The target, ribosomal protein uL23 from Mycoplasmatota, poses a mixed chemical problem. The site combines nonpolar side chains, a positively charged arginine and exposed backbone, so a binder must cover greasy surface while satisfying the polar groups beside it. All structures and effects described here come from computer prediction, not measurement.

Target sequence: MAKVVDAKYYDLLRTPIITENSMQLVESANRYTFKVPKTANKVEIKKAVEAVFGVEVIKVNTITVLPKYKKVGKYAGLKPGYKKAIVQLKEGQKIPAFAV

Starting nanobody: QVQLQESGGGLVQAGGSLRLSCAASRSDVVLIKVNWYRQPPGMQRELVATININDKTDYADSVKGRFTISRDRARNTVYLQMNSLKPEDTGVYYCNALVLDLRIIRLDEYWGQGTQVTVSS

Predicted complex (target, then binder):
């Protein structure tokens, strides 16, 4: 039976983090990084990644990134915090979209 | 912004074949997961086939063995090959995709406008 991907999974995964550092984690450790809501837990993140990308997740780590003040010229503002999820895939599995 | 364009629908006799295409309007996107839905006359929209970024596929029981979903990465296009068509396959076929926009690094869901498939007996 073909499955419909739940809209709530899309909400968890809307913002992949693609930087030089996160790309090195992909290459060296098969780990993929996402910006997730602060309320997201590891079980939800695992389920979402597996459902959306069709992969098996063996480990999820989360990191809370605190808000920071940032000044741009004469303006200052609070850069809001977020939760970073680092998702490790089963050996031999990949998400090709992140290999750029 | 991103638009999905379906093509390949039409009128065909039972036992015939059609190939549907779903293409993104921009080249700087990635189709992460693509689904084909159909809506038969007077019925609810139903999932027909799906393909993920790793080219793993799944099918509704009613179309297994007759329909094949596939991807052309170079053309950023997903196809639905429909063989041995039956009158009950008649309906509007919609492309649905989760798309990674490489410009802004964001995943969003998009729907096409649909293409009519009519299978006459």
């Amino acid at each position: 039976m073909a499955k419909v991907v739940d809209a709530k999974y899309y909400d968890l995964l809307r913002t992949p983090i693609i930087t030089e550092n996160s790309m090195q984690l992909v290459e060296s450790a098969n780990r993929y990084t996402f910006k997730v809501p602060k309320t997201a837990n590891k079980v939800e993140i695992k389920k979402a990644v597996e459902a959306v990308f069709g992969v098996e997740v063996i480990k999820v780590n989360t990191i809370t990134v605190l808000p920071k003040y940032k000044k741009v010229g004469k303006y200052a503002g609070l850069k809001p915090g977020y939760k970073k999820a680092i998702v490790q895939l089963k050996e031999g599995q990949k998400i090709p979209a992140f290999a750029v | 912004q991103v638009q999905l364009q379906e093509s390949g629908g039409g009128l065909v006799q039972a036992g015939g074949s059609l190939r549907l295409s779903c293409a993104a309007s921009r080249s700087d996107v990635v189709l992460i997961k693509v689904n084909w839905y159909r809506q038969p006359p007077g019925m609810q929209r139903e999932l027909v086939a799906t393909i993920n970024i790793n080219d793993k596929t799944d099918y509704a029981d009613s179309v297994k063995g007759r329909f094949t979903i596939s991807r052309d990465r170079a053309r950023n296009t997903v196809y639905l090959q429909m063989n041995s068509l039956k009158p009950e396959d008649t309906g509007v076929y919609y492309c649905n995709a989760l798309v990674l926009d490489l410009r802004i690094i964001r995943l969003d869901e998009y729907w096409g406008q649909g293409t009519q498939v009519t299978v006459s007996s």

Numbering is sequential along each chain. Every change is made in the nanobody, and each mutant is compared with the parent sequence, the best design up to that point.

## Mutant 1: Ile105Asn

Q: Ile105, in the binding loop CDR3, rests against the target's Pro16 and Ile18. Is Ile105Asn predicted to bind less well than the parent sequence?

A: Yes, much weaker binding is predicted, and no reliable binding arrangement emerges. A polar amide is probably a poor cover for these two nonpolar residues.

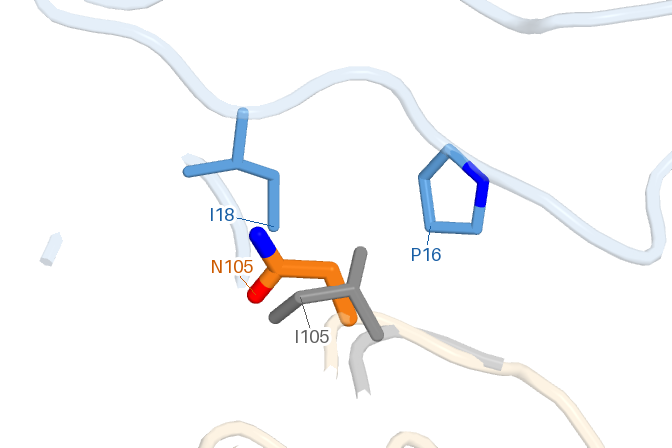
Ile105Asn beside the target's Pro16 and Ile18, with the old side chain gray, the new one orange and target residues blue. Only one of the repeated predictions is pictured each time, with dashes for its possible hydrogen bonds; the text counts only contacts that most of the models share.

## Mutant 2: Asp108Tyr

Q: Asp108 in CDR3 forms a salt bridge with the target's Arg14. Is Asp108Tyr harmful or helpful?

A: Very harmful, the prediction suggests, leaving the complex uncertain. A bulky ring may not fit where a small polar group meets the arginine.

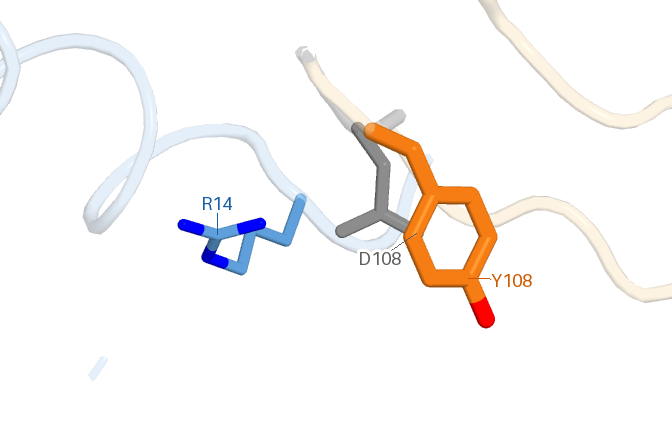
Asp108Tyr, laid onto the parent's pose, with the target's Arg14.

## Mutant 3: Asp58Glu

Q: Asp58 in CDR2 touches the target's Ala2. True or false: Asp58Glu is expected to favor binding.

A: False; predicted binding is about the same. The longer glutamate hydrogen-bonds to the backbone of the target's Lys3, perhaps merely trading one contact for another.

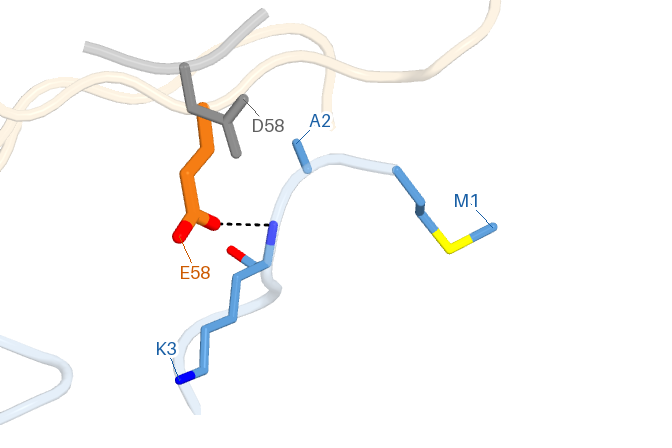
Asp58Glu near the target's Met1, Ala2 and Lys3.

## Mutant 4: Leu98Ile

Q: Leu98 in CDR3 lies against the target's Tyr10. Would the Leu98Ile mutant lose grip in the model?

A: No, its modelled grip stays much the same. Isoleucine keeps the contact, and the binder's Glu109 gains a hydrogen bond to that tyrosine. An equally sized side chain probably covers similar surface.

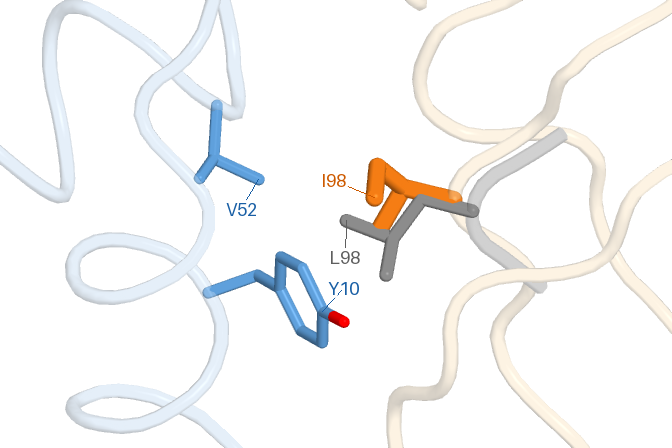
Leu98Ile with the target's Tyr10 and Val52.

## Mutant 5: Leu100Ile

Q: Leu100 in CDR3 just grazes the target's Pro16 and Ala97. Is weaker binding expected from Leu100Ile?

A: Yes, weaker binding is expected. Isoleucine grazes the same pair, but contacts shift elsewhere. The binder's Leu107 loses the target's Leu13 and Pro16, and its Asn52 loses the target's Phe53, while its Ile32 gains the target's Val52. Branching next to the backbone may disturb the loop.

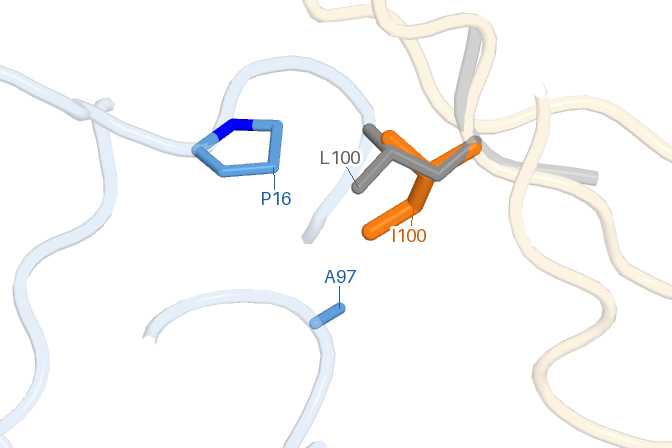
Leu100Ile with the target's Pro16 and Ala97.

## Mutant 6: Ile53Val

Q: Ile53 in CDR2 sits against the target's Pro96. Does Ile53Val harm or help?

A: Neither, as far as the prediction shows. Valine still reaches the proline, so the extra carbon of isoleucine seems dispensable.

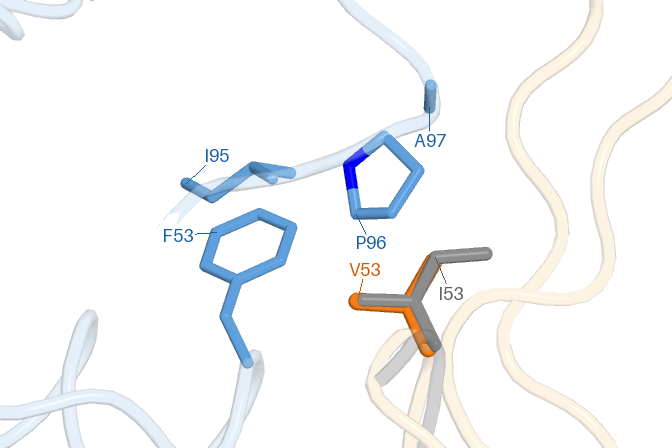
Ile53Val near the target's Phe53, Ile95, Pro96 and Ala97.

## Mutant 7: Leu107Met

Q: Leu107 in CDR3 contacts the target's Leu13, Arg14 and Pro16, and its backbone hydrogen-bonds to that arginine. True or false: Leu107Met is predicted to favor binding.

A: True, and Met107 joins the parent sequence. It keeps all these interactions and adds the target's Phe53. The longer, flexible chain probably reaches deeper into this nonpolar patch.

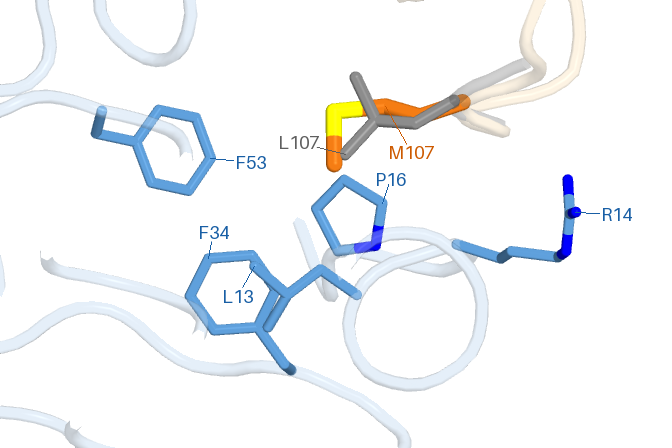
Leu107Met among the target's Leu13, Arg14, Pro16, Phe34 and Phe53.

## Mutant 8: Leu100Phe

Q: In the new parent sequence, Leu100 touches the target's Phe98. Would Leu100Phe loosen the modelled grip?

A: No, the grip is predicted to tighten, and the change is kept. The ring contacts the target's Pro16 as well as its Phe98, and the binder's Met107 exchanges the target's Leu13 for that same phenylalanine. A broad ring plausibly fills this space better than leucine or isoleucine.

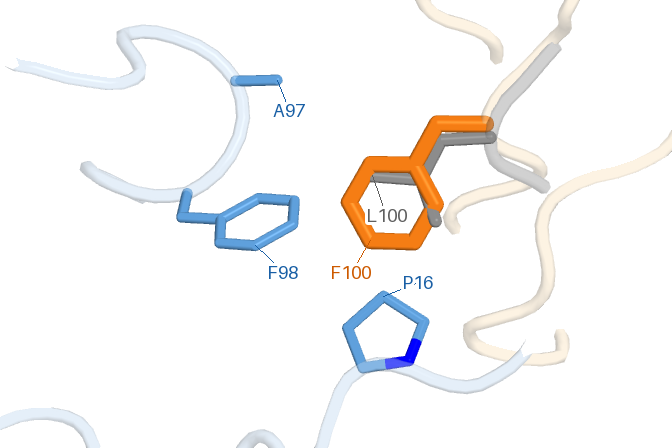
Leu100Phe with the target's Pro16, Ala97 and Phe98.

## Mutant 9: Arg106Glu

Q: Arg106 in CDR3 lies close to another positive charge, the target's Arg14. Is Arg106Glu expected to bind less well?

A: Yes, weaker binding is predicted. Glutamate only brushes the target's arginine, forming no salt bridge, and the binder's Met107 loses a hydrogen bond from its backbone to that residue. Arg106 may support the local geometry despite the like charges.

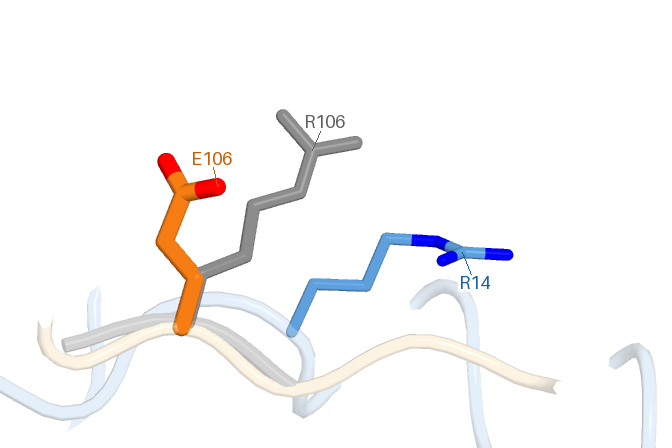
Arg106Glu beside the target's Arg14.

## Mutant 10: Lys33His

Q: Lys33 in CDR1 leans on the target's Val5. Is Lys33His harmful or helpful?

A: Neither, by the computed result. Histidine keeps that contact and hydrogen-bonds to the backbone of the target's Val52. The new bond may only repay the cost of displacing water.

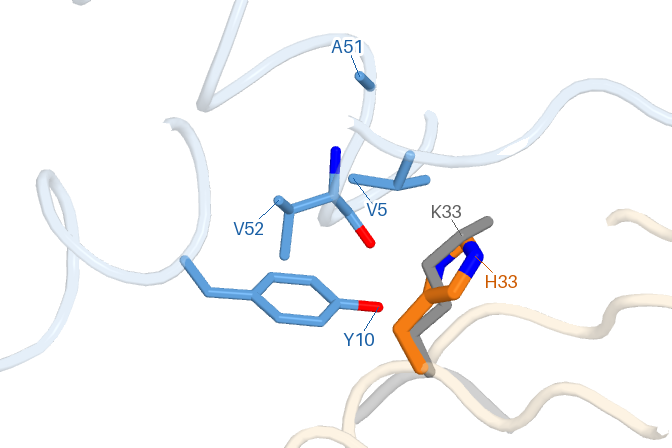
Lys33His near the target's Val5, Tyr10, Ala51 and Val52.

## Mutant 11: Arg106Trp

Q: Arg106 still sits near the target's Arg14. True or false: Arg106Trp is expected to favor binding.

A: False; it is predicted to disfavor binding strongly. Tryptophan lies against the target's arginine, but the binder's Met107 loses the same hydrogen bond as with glutamate, plus its contact with the target's Phe98. Both replacements seem to unsettle this neighbor.

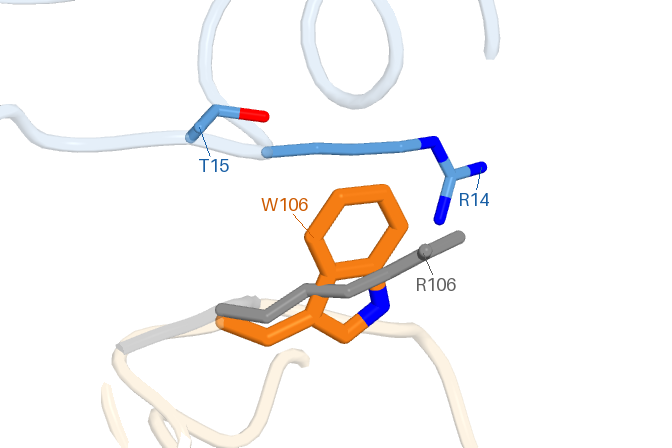
Arg106Trp with the target's Arg14 and Thr15.

## Mutant 12: Met107Trp

Q: Met107 touches the target's Arg14, Pro16, Phe53 and Phe98, with its backbone hydrogen-bonded to the arginine. Is Met107Trp predicted to lose grip?

A: Yes, its modelled grip loosens greatly, and no dependable complex is found. A space that accepts leucine and methionine is probably too tight for a rigid double ring.

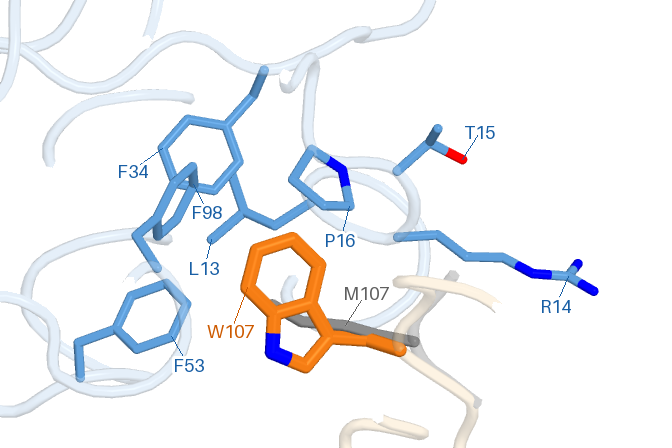
Met107Trp among the target's Leu13, Arg14, Pro16, Phe53 and Phe98.

## Mutant 13: Asp108Asn

Q: Asp108 retains its salt bridge to the target's Arg14. Is weaker binding predicted for Asp108Asn?

A: No, comparable binding is expected. Asparagine hydrogen-bonds to the arginine instead. Considering tyrosine too, a compact polar group seems to matter more than charge.

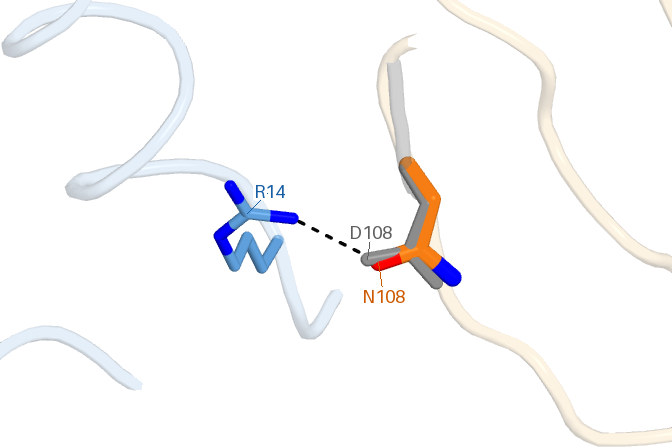
Asp108Asn beside the target's Arg14.

## Mutant 14: Asn54Ser

Q: Asn54 in CDR2 hydrogen-bonds to the backbone of the target's Phe53 and Lys94. Is Asn54Ser harmful or helpful?

A: Severely harmful in the prediction, which no longer places the nanobody with confidence. Serine is probably too short to bridge both backbone sites as the amide does.

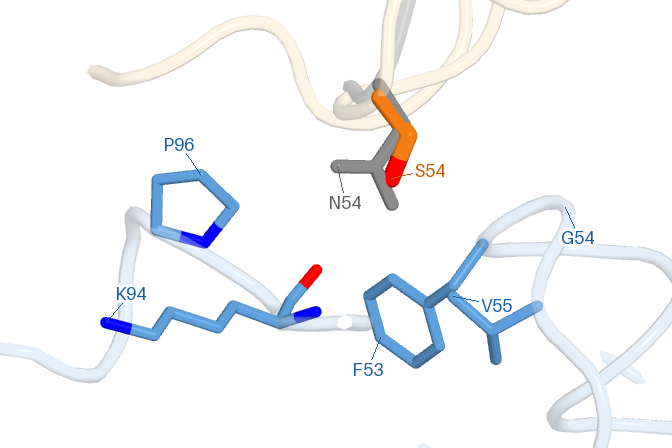
Asn54Ser near the target's Phe53, Gly54 and Lys94.

## Mutant 15: Leu98Phe

Q: The binder's Leu98 rests on the target's Tyr10. True or false: Leu98Phe is predicted to favor binding.

A: True, and the change is carried forward. The ring spans the target's Tyr10, Leu13 and Val52, probably burying surface that leucine and isoleucine miss. Meanwhile, the binder's Phe100 loses the target's Phe98, and Met107 loses the hydrogen bond also lost in the position 106 mutants. That bond alone is therefore unlikely to explain their results.

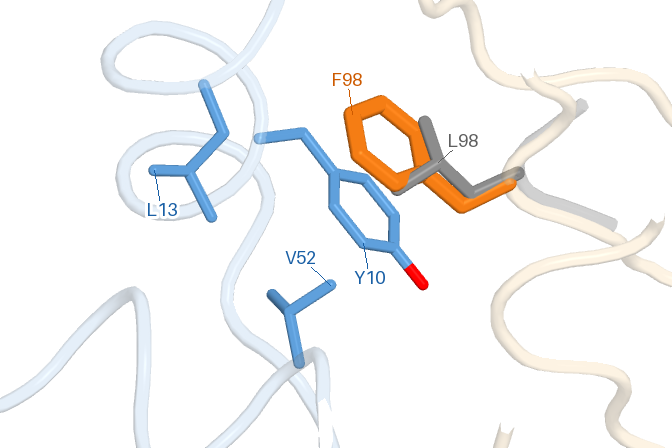
Leu98Phe with the target's Tyr10, Leu13 and Val52.

## Mutant 16: Tyr59Pro

Q: Tyr59 in CDR2 forms a backbone-to-backbone hydrogen bond with the target's Ala2. Would Tyr59Pro be expected to lose grip?

A: No, the predicted grip is about the same, so the parent sequence stands. Proline lacks a backbone NH and makes no lasting target contact, suggesting that this bond near the target's chain end contributes little.

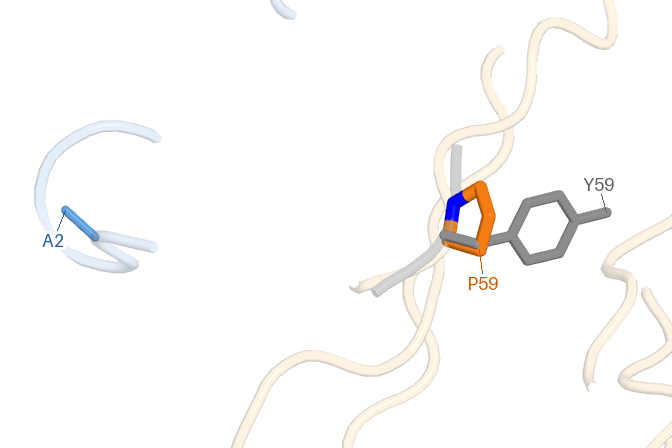
Tyr59Pro beside the target's Ala2.

## What this target wants

The best design carries Leu98Phe + Leu100Phe + Leu107Met. Its interface is confidently modelled, and its predicted binding is far better than that of the starting nanobody.

Final sequence: QVQLQESGGGLVQAGGSLRLSCAASRSDVVLIKVNWYRQPPGMQRELVATININDKTDYADSVKGRFTISRDRARNTVYLQMNSLKPEDTGVYYCNAFVFDLRIIRMDEYWGQGTQVTVSS

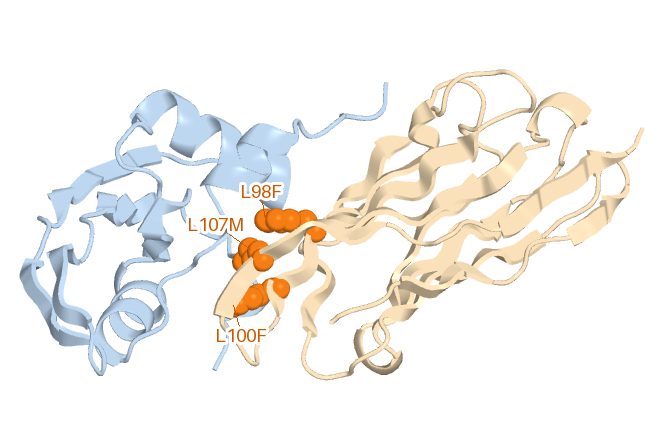
The final complex, with the target pale blue, the binder pale orange and side chains that differ from the start as orange spheres.

The predictions favor a well-filled nonpolar interface built on CDR3. Phenylalanine at binder position 98 covers the target's Tyr10, Leu13 and Val52, and another at 100 meets its Pro16 and Ala97. Flexible methionine at 107 reaches the target's Pro16, Phe53 and Phe98, while isoleucine at 105 covers its Pro16 and Ile18.

Among the binder's polar residues, they favor Asn54 for bonding to the target's backbone and, beside the target's Arg14, arginine at 106 and aspartate or asparagine at 108. Binder positions 33, 53, 58 and 59 tolerate the changes tried, without gain.

The predictions argue against large aromatics at 106, 107 and 108, glutamate at 106, isoleucine at 100, a polar amide at 105 and shortening Asn54 to serine.